A tryptophan on a helix, with a methionine beside it and a strand edge nearby, marks the binding site on this target, a peptidase C39 domain-containing protein from Planctomycetota. The binder is a 94-residue minibinder. All structures and binding effects described here are computed rather than measured.

Target sequence: MCLQTTKQTCSAASAATLLQMHGIPATEQEMADLCLTRRGTNWMGLYRGLKKKTAETEWDVEVFTGSADELRSLGCPAILSVGLSRPAQADPLYQTELGWTPGVRHSVVLLGFVTDLVEIGEPTPDAGRERWTSNDLQELYLGQGMRLVRRAN

Starting binder: MSSARRIIDELEGDIDEDDEEVEIEARLLTLDLESGEETVYYIKLYLSRKTGEISFKVYDENGKLLKSSSYTKEDMDIYDLLDEFSDIMLKLLR

Structure prediction before any mutation:
């Protein structure tokens, strides 16, 4: 159940969700402006928006890289960079039924793990919760993301 | 290490299309999930709209230059600069 209305605001919505979960007020529209969303939101734009919202808080932005297997040890929540790789070798249903386009990046919020399932916050004004299989995560996670951590000292 | 600039912070929604030169500085905290190692990088980005010059410099937390890249590309705006840098940093972090 994906509520994607546009590709341009997924990172902004995920950023707003992450901030709200840390007690920092934020809206999707505000984050779209701060992340410089235009033809989508690049990685550095997402970083910019998060840094601006956390500047006067105890939180800092940490960029992480690694495989899907390492995400279980990561603290939640976190924003994940996701999408089908090009060329897509995943189940055709990702493209035909679930709205994924190879080479197009998307952002979601990693909310946690429940047994073998991954809880995902889909970025929308309605902020849906989805459960992905471990295989979905392996197929879709692009190897990087961002989280908030308490500032050192 | 007080070289942090506000150029990236001042680009919220109102990018000055008339600036002939753009300089952006950032402190980037990173985590390698496999090793568990946290690393701090200092980044300086530069764009001259007059010449089309683009420069990227990455430093470690002690100020040692780790990577320097400079080239010329026409018709860049700040959004294009950030796209280029995003790709460069993701490759560096691998």
């Amino acid at each position: 159940m994906c509520l994607q209305t546009t590709k341009q605001t997924c990172s902004a919505a995920s950023a707003a969700t992450l901030l709200q979960m840390h007690g920092i007020p934020a809206t999707e529209q505000e984050m779209a402006d701060l992340c410089l969303t235009r033809r989508g939101t690049n990685w550095m734009g997402l970083y910019r928006g998060l840094k601006k919202k956390t500047a006067e808080t105890e939180w800092d932005v940490e960029v992480f890289t690694g495989s899907a297997d390492e995400l279980r040890s990561l603290g939640c929540p976190a924003i994940l960079s996701v999408g089908l790789s090009r060329p897509a070798q995943a189940d055709p249903l990702y493209q035909t039924e679930l709205g994924w386009t190879p080479g197009v990046r998307h952002s979601v919020v990693l909310l946690g793990f429940v047994t073998d399932l991954v809880e995902i916050g889909e970025p929308t004004p309605d902020a849906g919760r989805e459960r992905w299989t471990s295989n979905d995560l392996q197929e879709l996670y692009l190897g990087q993301g961002m989280r908030l951590v308490r500032r050192a000292n | 290490m007080s070289s942090a600039r506000r150029i990236i912070d001042e680009l919220e929604g109102d990018i000055d299309e008339d600036d002939e030169e753009v300089e952006i500085e950032a402190r980037l905290l990173t985590l390698d999930l496999e090793s568990g190692e946290e690393t701090v990088y200092y980044i300086k980005l530069y764009l001259s709209r007059k010449t089309g010059e683009i420069s990227f410099k990455v430093y470690d937390e002690n100020g040692k230059l780790l990577k320097s890249s400079s080239y010329t590309k026409e018709d860049m705006d700040i959004y294009d600069l950030l796209d280029e840098f995003s790709d460069i940093m993701l490759k560096l972090l691998r």

Each trial makes one edit to the parent sequence, meaning the best design so far, and is compared with it.

How does Tyr79Met, in the binder's first helix, change affinity for the target? Result: it probably lowers it sharply. Tyr79 lies against the target's Leu36 and Arg38, whereas with methionine the binder has no reliably modelled position. A broad aromatic ring may cover these loop side chains in a way that a thin, flexible chain cannot.

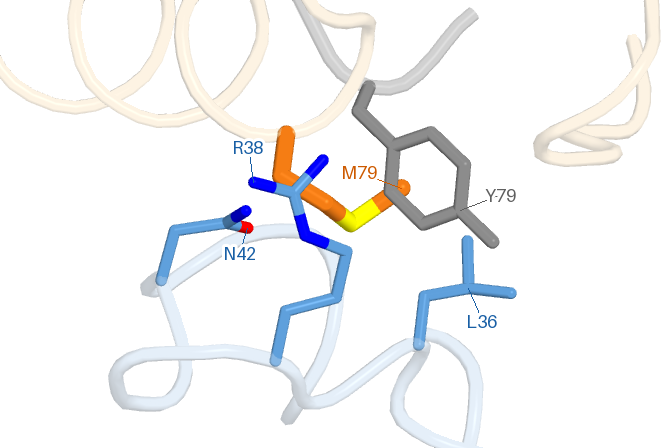
Tyr79Met near the target's Leu36, Arg38 and Asn42, with the old side chain gray, the new one orange and target residues blue. Dashes in these pictures mark polar contacts in a single prediction; the text counts only contacts that most of the models share.

Is binding preserved in the Asp80Thr variant, one step along that helix? Result: no, it is predicted to be greatly reduced. Asp80 forms a salt bridge with the target's Arg39, while threonine makes no lasting contact. The binder shifts, bringing its Leu82 against the target's Leu36. Losing a negative charge near an arginine-bearing loop is a plausible cause.

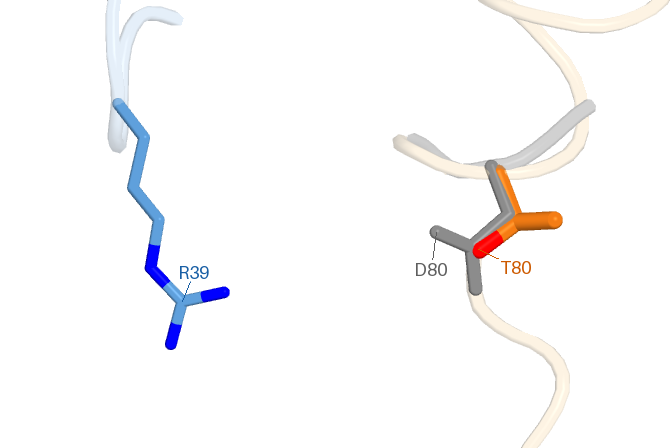
Asp80Thr with the target's Arg39.

Is binding stronger or weaker with Glu12Tyr, in a binder loop? Result: neither; it is predicted to be about equal. Glu12 rests against the target's Lys52, whereas tyrosine only grazes Arg48. Elsewhere, the binder's Glu34 meets the target's like-charged Glu70. The ring seems to find little to replace the contact given up.

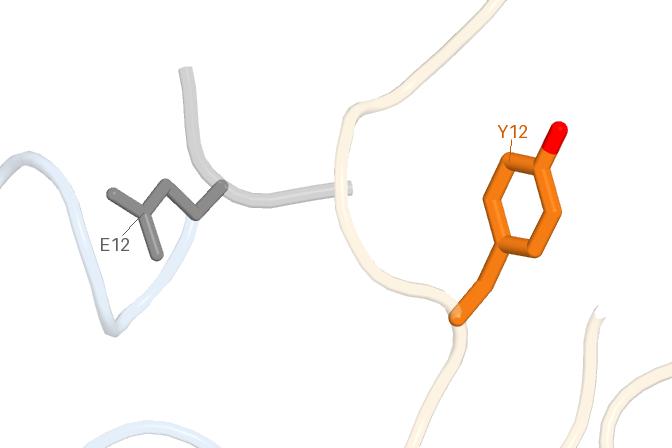
Glu12Tyr, with the old binder laid onto the new pose and no target residue close enough to draw.

Could Glu12Trp cost the binder some of its grip? Result: no, the modelled grip tightens. In place of glutamate's contact with Lys52, tryptophan lies against the target's Met44 and Arg48. Its larger ring system may reach a surface that tyrosine cannot cover. Glu12Trp joins the parent sequence.

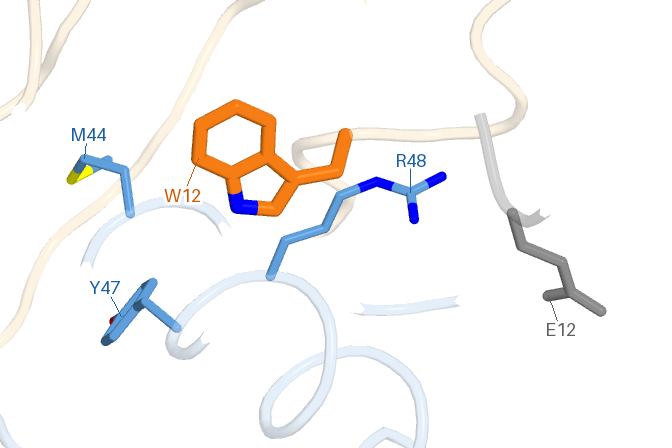
Glu12Trp with the target's Met44, Tyr47 and Arg48, the old binder laid onto the new pose.

What does Leu82Asn, in the first helix, do to affinity? Result: it probably lowers it. In the parent sequence, Leu82 touches the target's Leu36. Asparagine keeps that contact and adds a hydrogen bond to Asn42. A polar amide must shed water to enter an interface, and the new bond may not repay that cost.

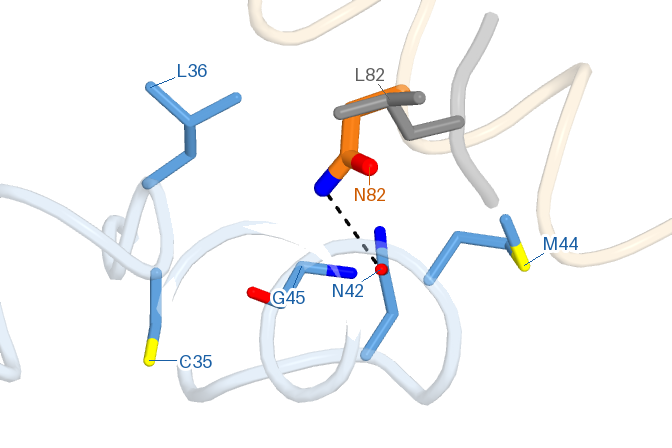
Leu82Asn among the target's Cys35, Leu36, Asn42, Met44 and Gly45.

Does binding survive Leu93Ile, near the end of the same helix? Result: yes, it is predicted to be essentially preserved. Leucine sits against the target's Trp43, and isoleucine against Thr65 instead. This position appears to tolerate either shape of hydrophobic side chain.

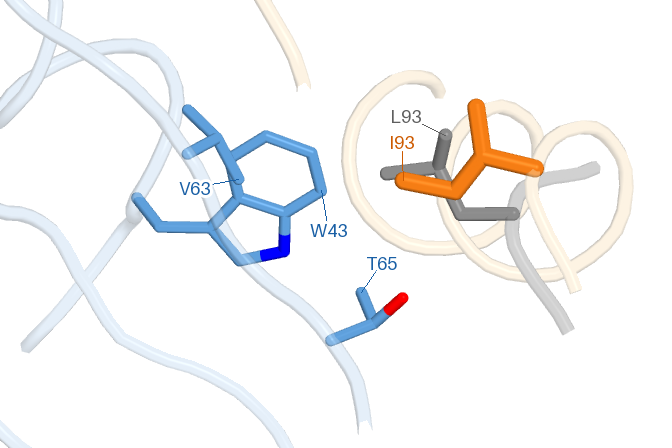
Leu93Ile with the target's Trp43, Val63 and Thr65.

Which word fits binding with Leu29Phe, in the binder's second strand: stronger or weaker? Result: weaker, by prediction. Both residues touch the target's Glu62 and pair backbone to backbone with Val63, but a backbone hydrogen bond to Tyr47 disappears. The binder's Phe85 also loses contact with the target's Met44. The bulkier ring may disturb how the binder seats.

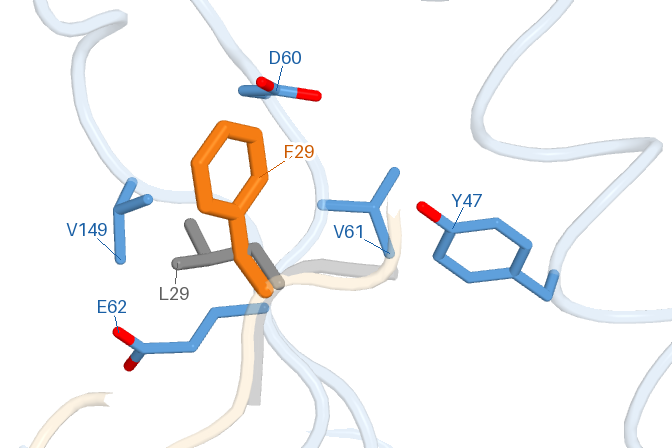
Leu29Phe with the target's Tyr47, Asp60, Val61, Glu62 and Val149.

Could Leu82Gln, back in the first helix, loosen the binder's hold? Result: yes, the computed hold loosens. Glutamine retains leucine's contact with the target's Leu36, reaches Asn42, Met44 and Gly45, and hydrogen-bonds to the backbone of Cys35. The binder's Ser86 also meets Asn42. Both amides tried here add contacts yet fare worse, which suggests that hydrophobic character matters more at this position.

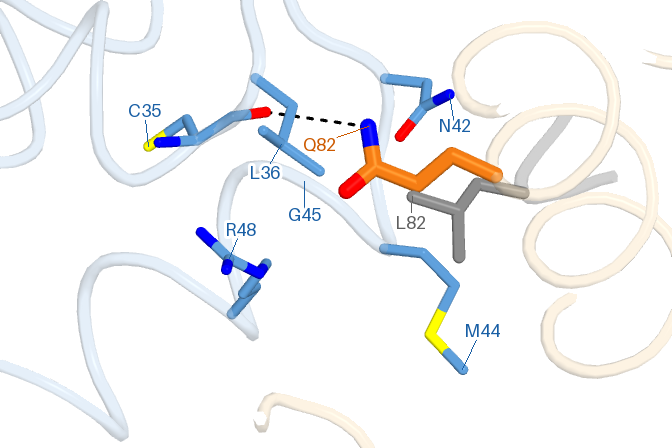
Leu82Gln among the target's Cys35, Leu36, Asn42, Met44, Gly45 and Arg48.

How does Leu28Met, in the second strand, affect affinity? Result: it probably raises it. Leucine touches the target's Trp43, Met44 and Tyr47. Methionine keeps the aromatic partners and trades Met44 for Val63. Meanwhile the binder's Met89 picks up Met44, and its Leu82 reaches Asn42. An unbranched, flexible chain may settle more easily into this hydrophobic patch. Leu28Met is carried forward alongside Glu12Trp.

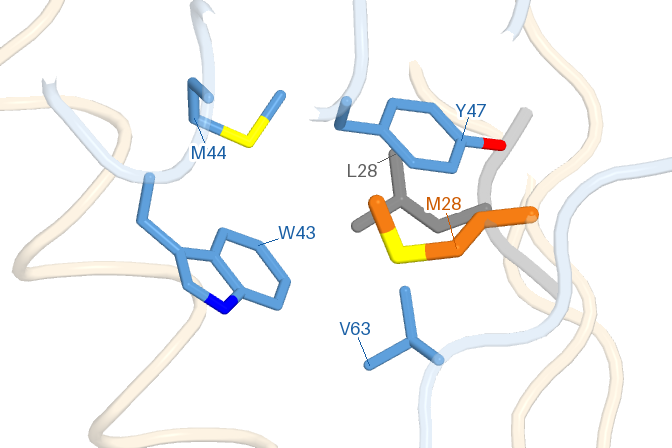
Leu28Met with the target's Trp43, Met44, Tyr47 and Val63.

Is binding maintained with Glu10Asn, in a binder loop? Result: no, it is expected to be reduced. Glu10 has no persistent partner, while asparagine touches the target's Lys52, and the binder's Glu34 leaves the target's Glu70. These contacts do not clearly explain the loss. Glutamate's charge may be useful at a distance from the target's Arg48, Lys51 and Lys52.

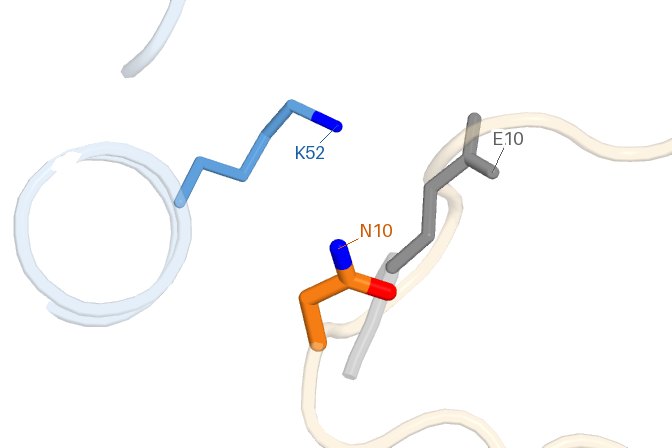
Glu10Asn with the target's Lys52.

Is the Asp80Glu variant, edited in the first helix, a stronger or weaker binder? Result: neither; the prediction is about equal. Asp80 no longer holds a steady contact in this parent sequence, and glutamate makes none either. Elsewhere, the binder's Leu31 loses its contact with the target's Phe64. Set beside Asp80Thr, this suggests that negative charge counts for more than one particular salt bridge.

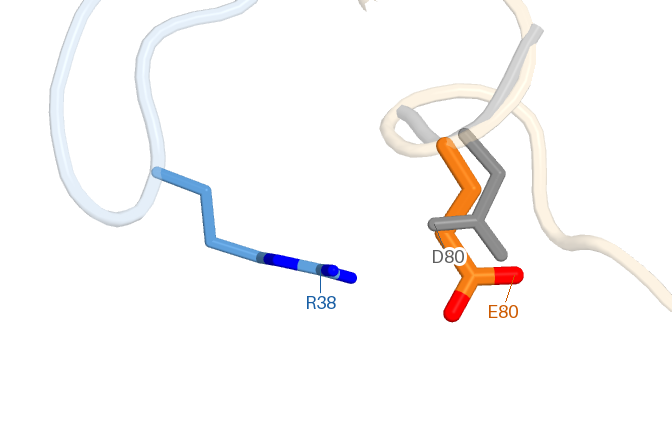
Asp80Glu with the target's Arg38.

Might Ile43Val, in the binder's third strand, cost it some grip? Result: no, the modelled grip stays much as before. Isoleucine only brushes the target's Met44, and the shorter valine has no consistent contact. There seems to be little to lose by trimming so marginal a side chain.

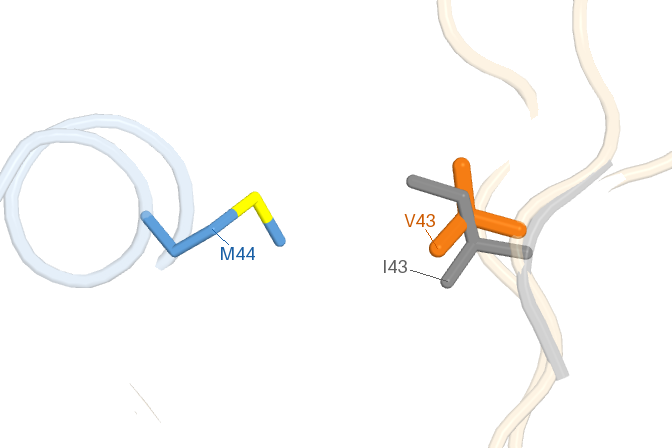
The binder's Ile43Val with the target's Met44.

How does affinity respond to Ser86Thr, in the first helix? Result: it probably stays about the same. Serine hydrogen-bonds to the target's backbone at Trp43 and Met44. Threonine keeps the bond to Met44 and leans against Trp43 instead. The shared hydroxyl likely preserves the main role, with packing making up for the lost bond.

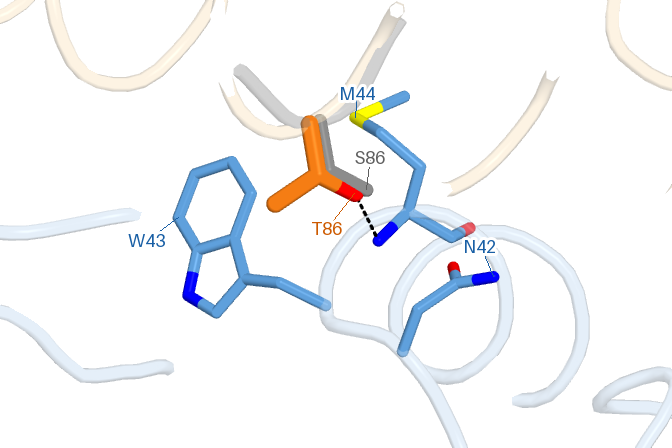
Ser86Thr with the target's Asn42, Trp43 and Met44.

Is binding preserved with Leu31Val, in the second strand? Result: no, it is predicted to be reduced. Like leucine, valine touches the target's Glu62 and Phe64 and pairs with the backbone of Val63 and Thr65. The differences lie elsewhere. The binder's Arg27, Met28 and Leu33 lose the target's Lys51, Trp43 and Gly66, respectively, while its Trp12, Leu90 and Leu93 gain Lys52, Arg105 and Thr65. The shorter side chain may seat the strand less snugly.

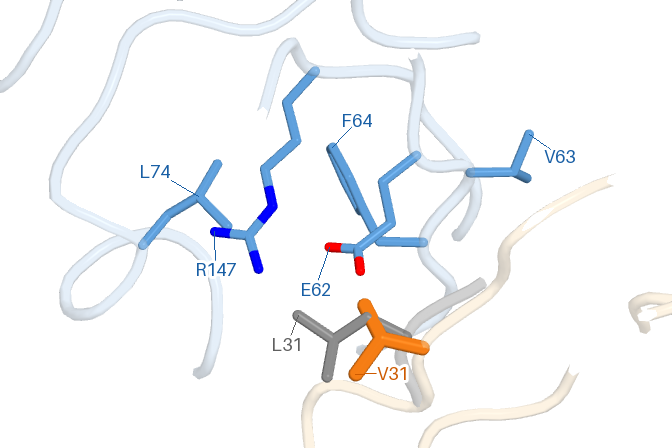
Leu31Val with the target's Glu62, Val63, Phe64, Leu74 and Arg147.

Stronger or weaker: which describes binding with the loop edit Glu10Ile? Result: weaker, as computed. Where glutamate has no steady partner, isoleucine lies against the target's Met44 and Tyr47, and the binder shifts. Its first residues reach the target's Gly143, Thr65 and Glu70, but backbone hydrogen bonds from its Leu11 to Arg48 and from its Arg27 to Tyr47 and Lys51 are lost. As with asparagine, removing the charge may be the underlying cost.

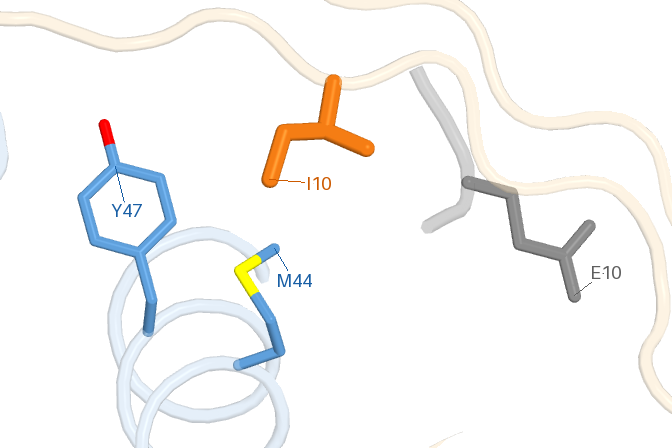
Glu10Ile with the target's Met44 and Tyr47, the old binder laid onto the new pose.

The best design overall carries Glu12Trp and Leu28Met. It has a confidently modelled interface and is predicted to bind better than the starting binder.

Final binder: MSSARRIIDELWGDIDEDDEEVEIEARMLTLDLESGEETVYYIKLYLSRKTGEISFKVYDENGKLLKSSSYTKEDMDIYDLLDEFSDIMLKLLR

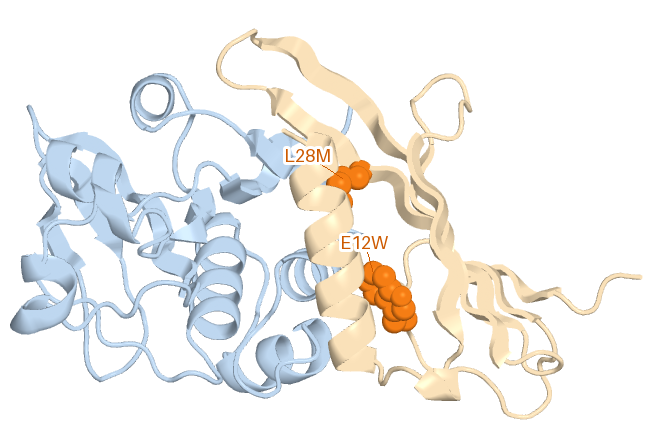
The whole final complex, with the target pale blue, the binder pale orange and the side chains that differ from the start as orange spheres.

For this target, the predictions favor a binder strand that pairs with the backbone of Val63 and Thr65, keeping leucine at binder positions 29 and 31, with Leu33 covering the surface just beyond. They also favor hydrophobic cover for the target's Trp43, Met44 and Tyr47, shared among the binder's Met28, Phe85, Met89, Leu90 and Leu93. Tryptophan is preferred at position 12, although its contacts do not persist in the final model.

Along the binder's helix, the preferred pattern is tyrosine at 79 and leucine at 82 against the target's Leu36, with a small hydroxyl-bearing residue at 86 for the Met44 backbone. Acidic residues are favored at 10 and 80, even without steady partners. The changes to avoid are removing those charges, replacing the ring at 79 with methionine, putting an amide at 82, enlarging 29 or shortening 31.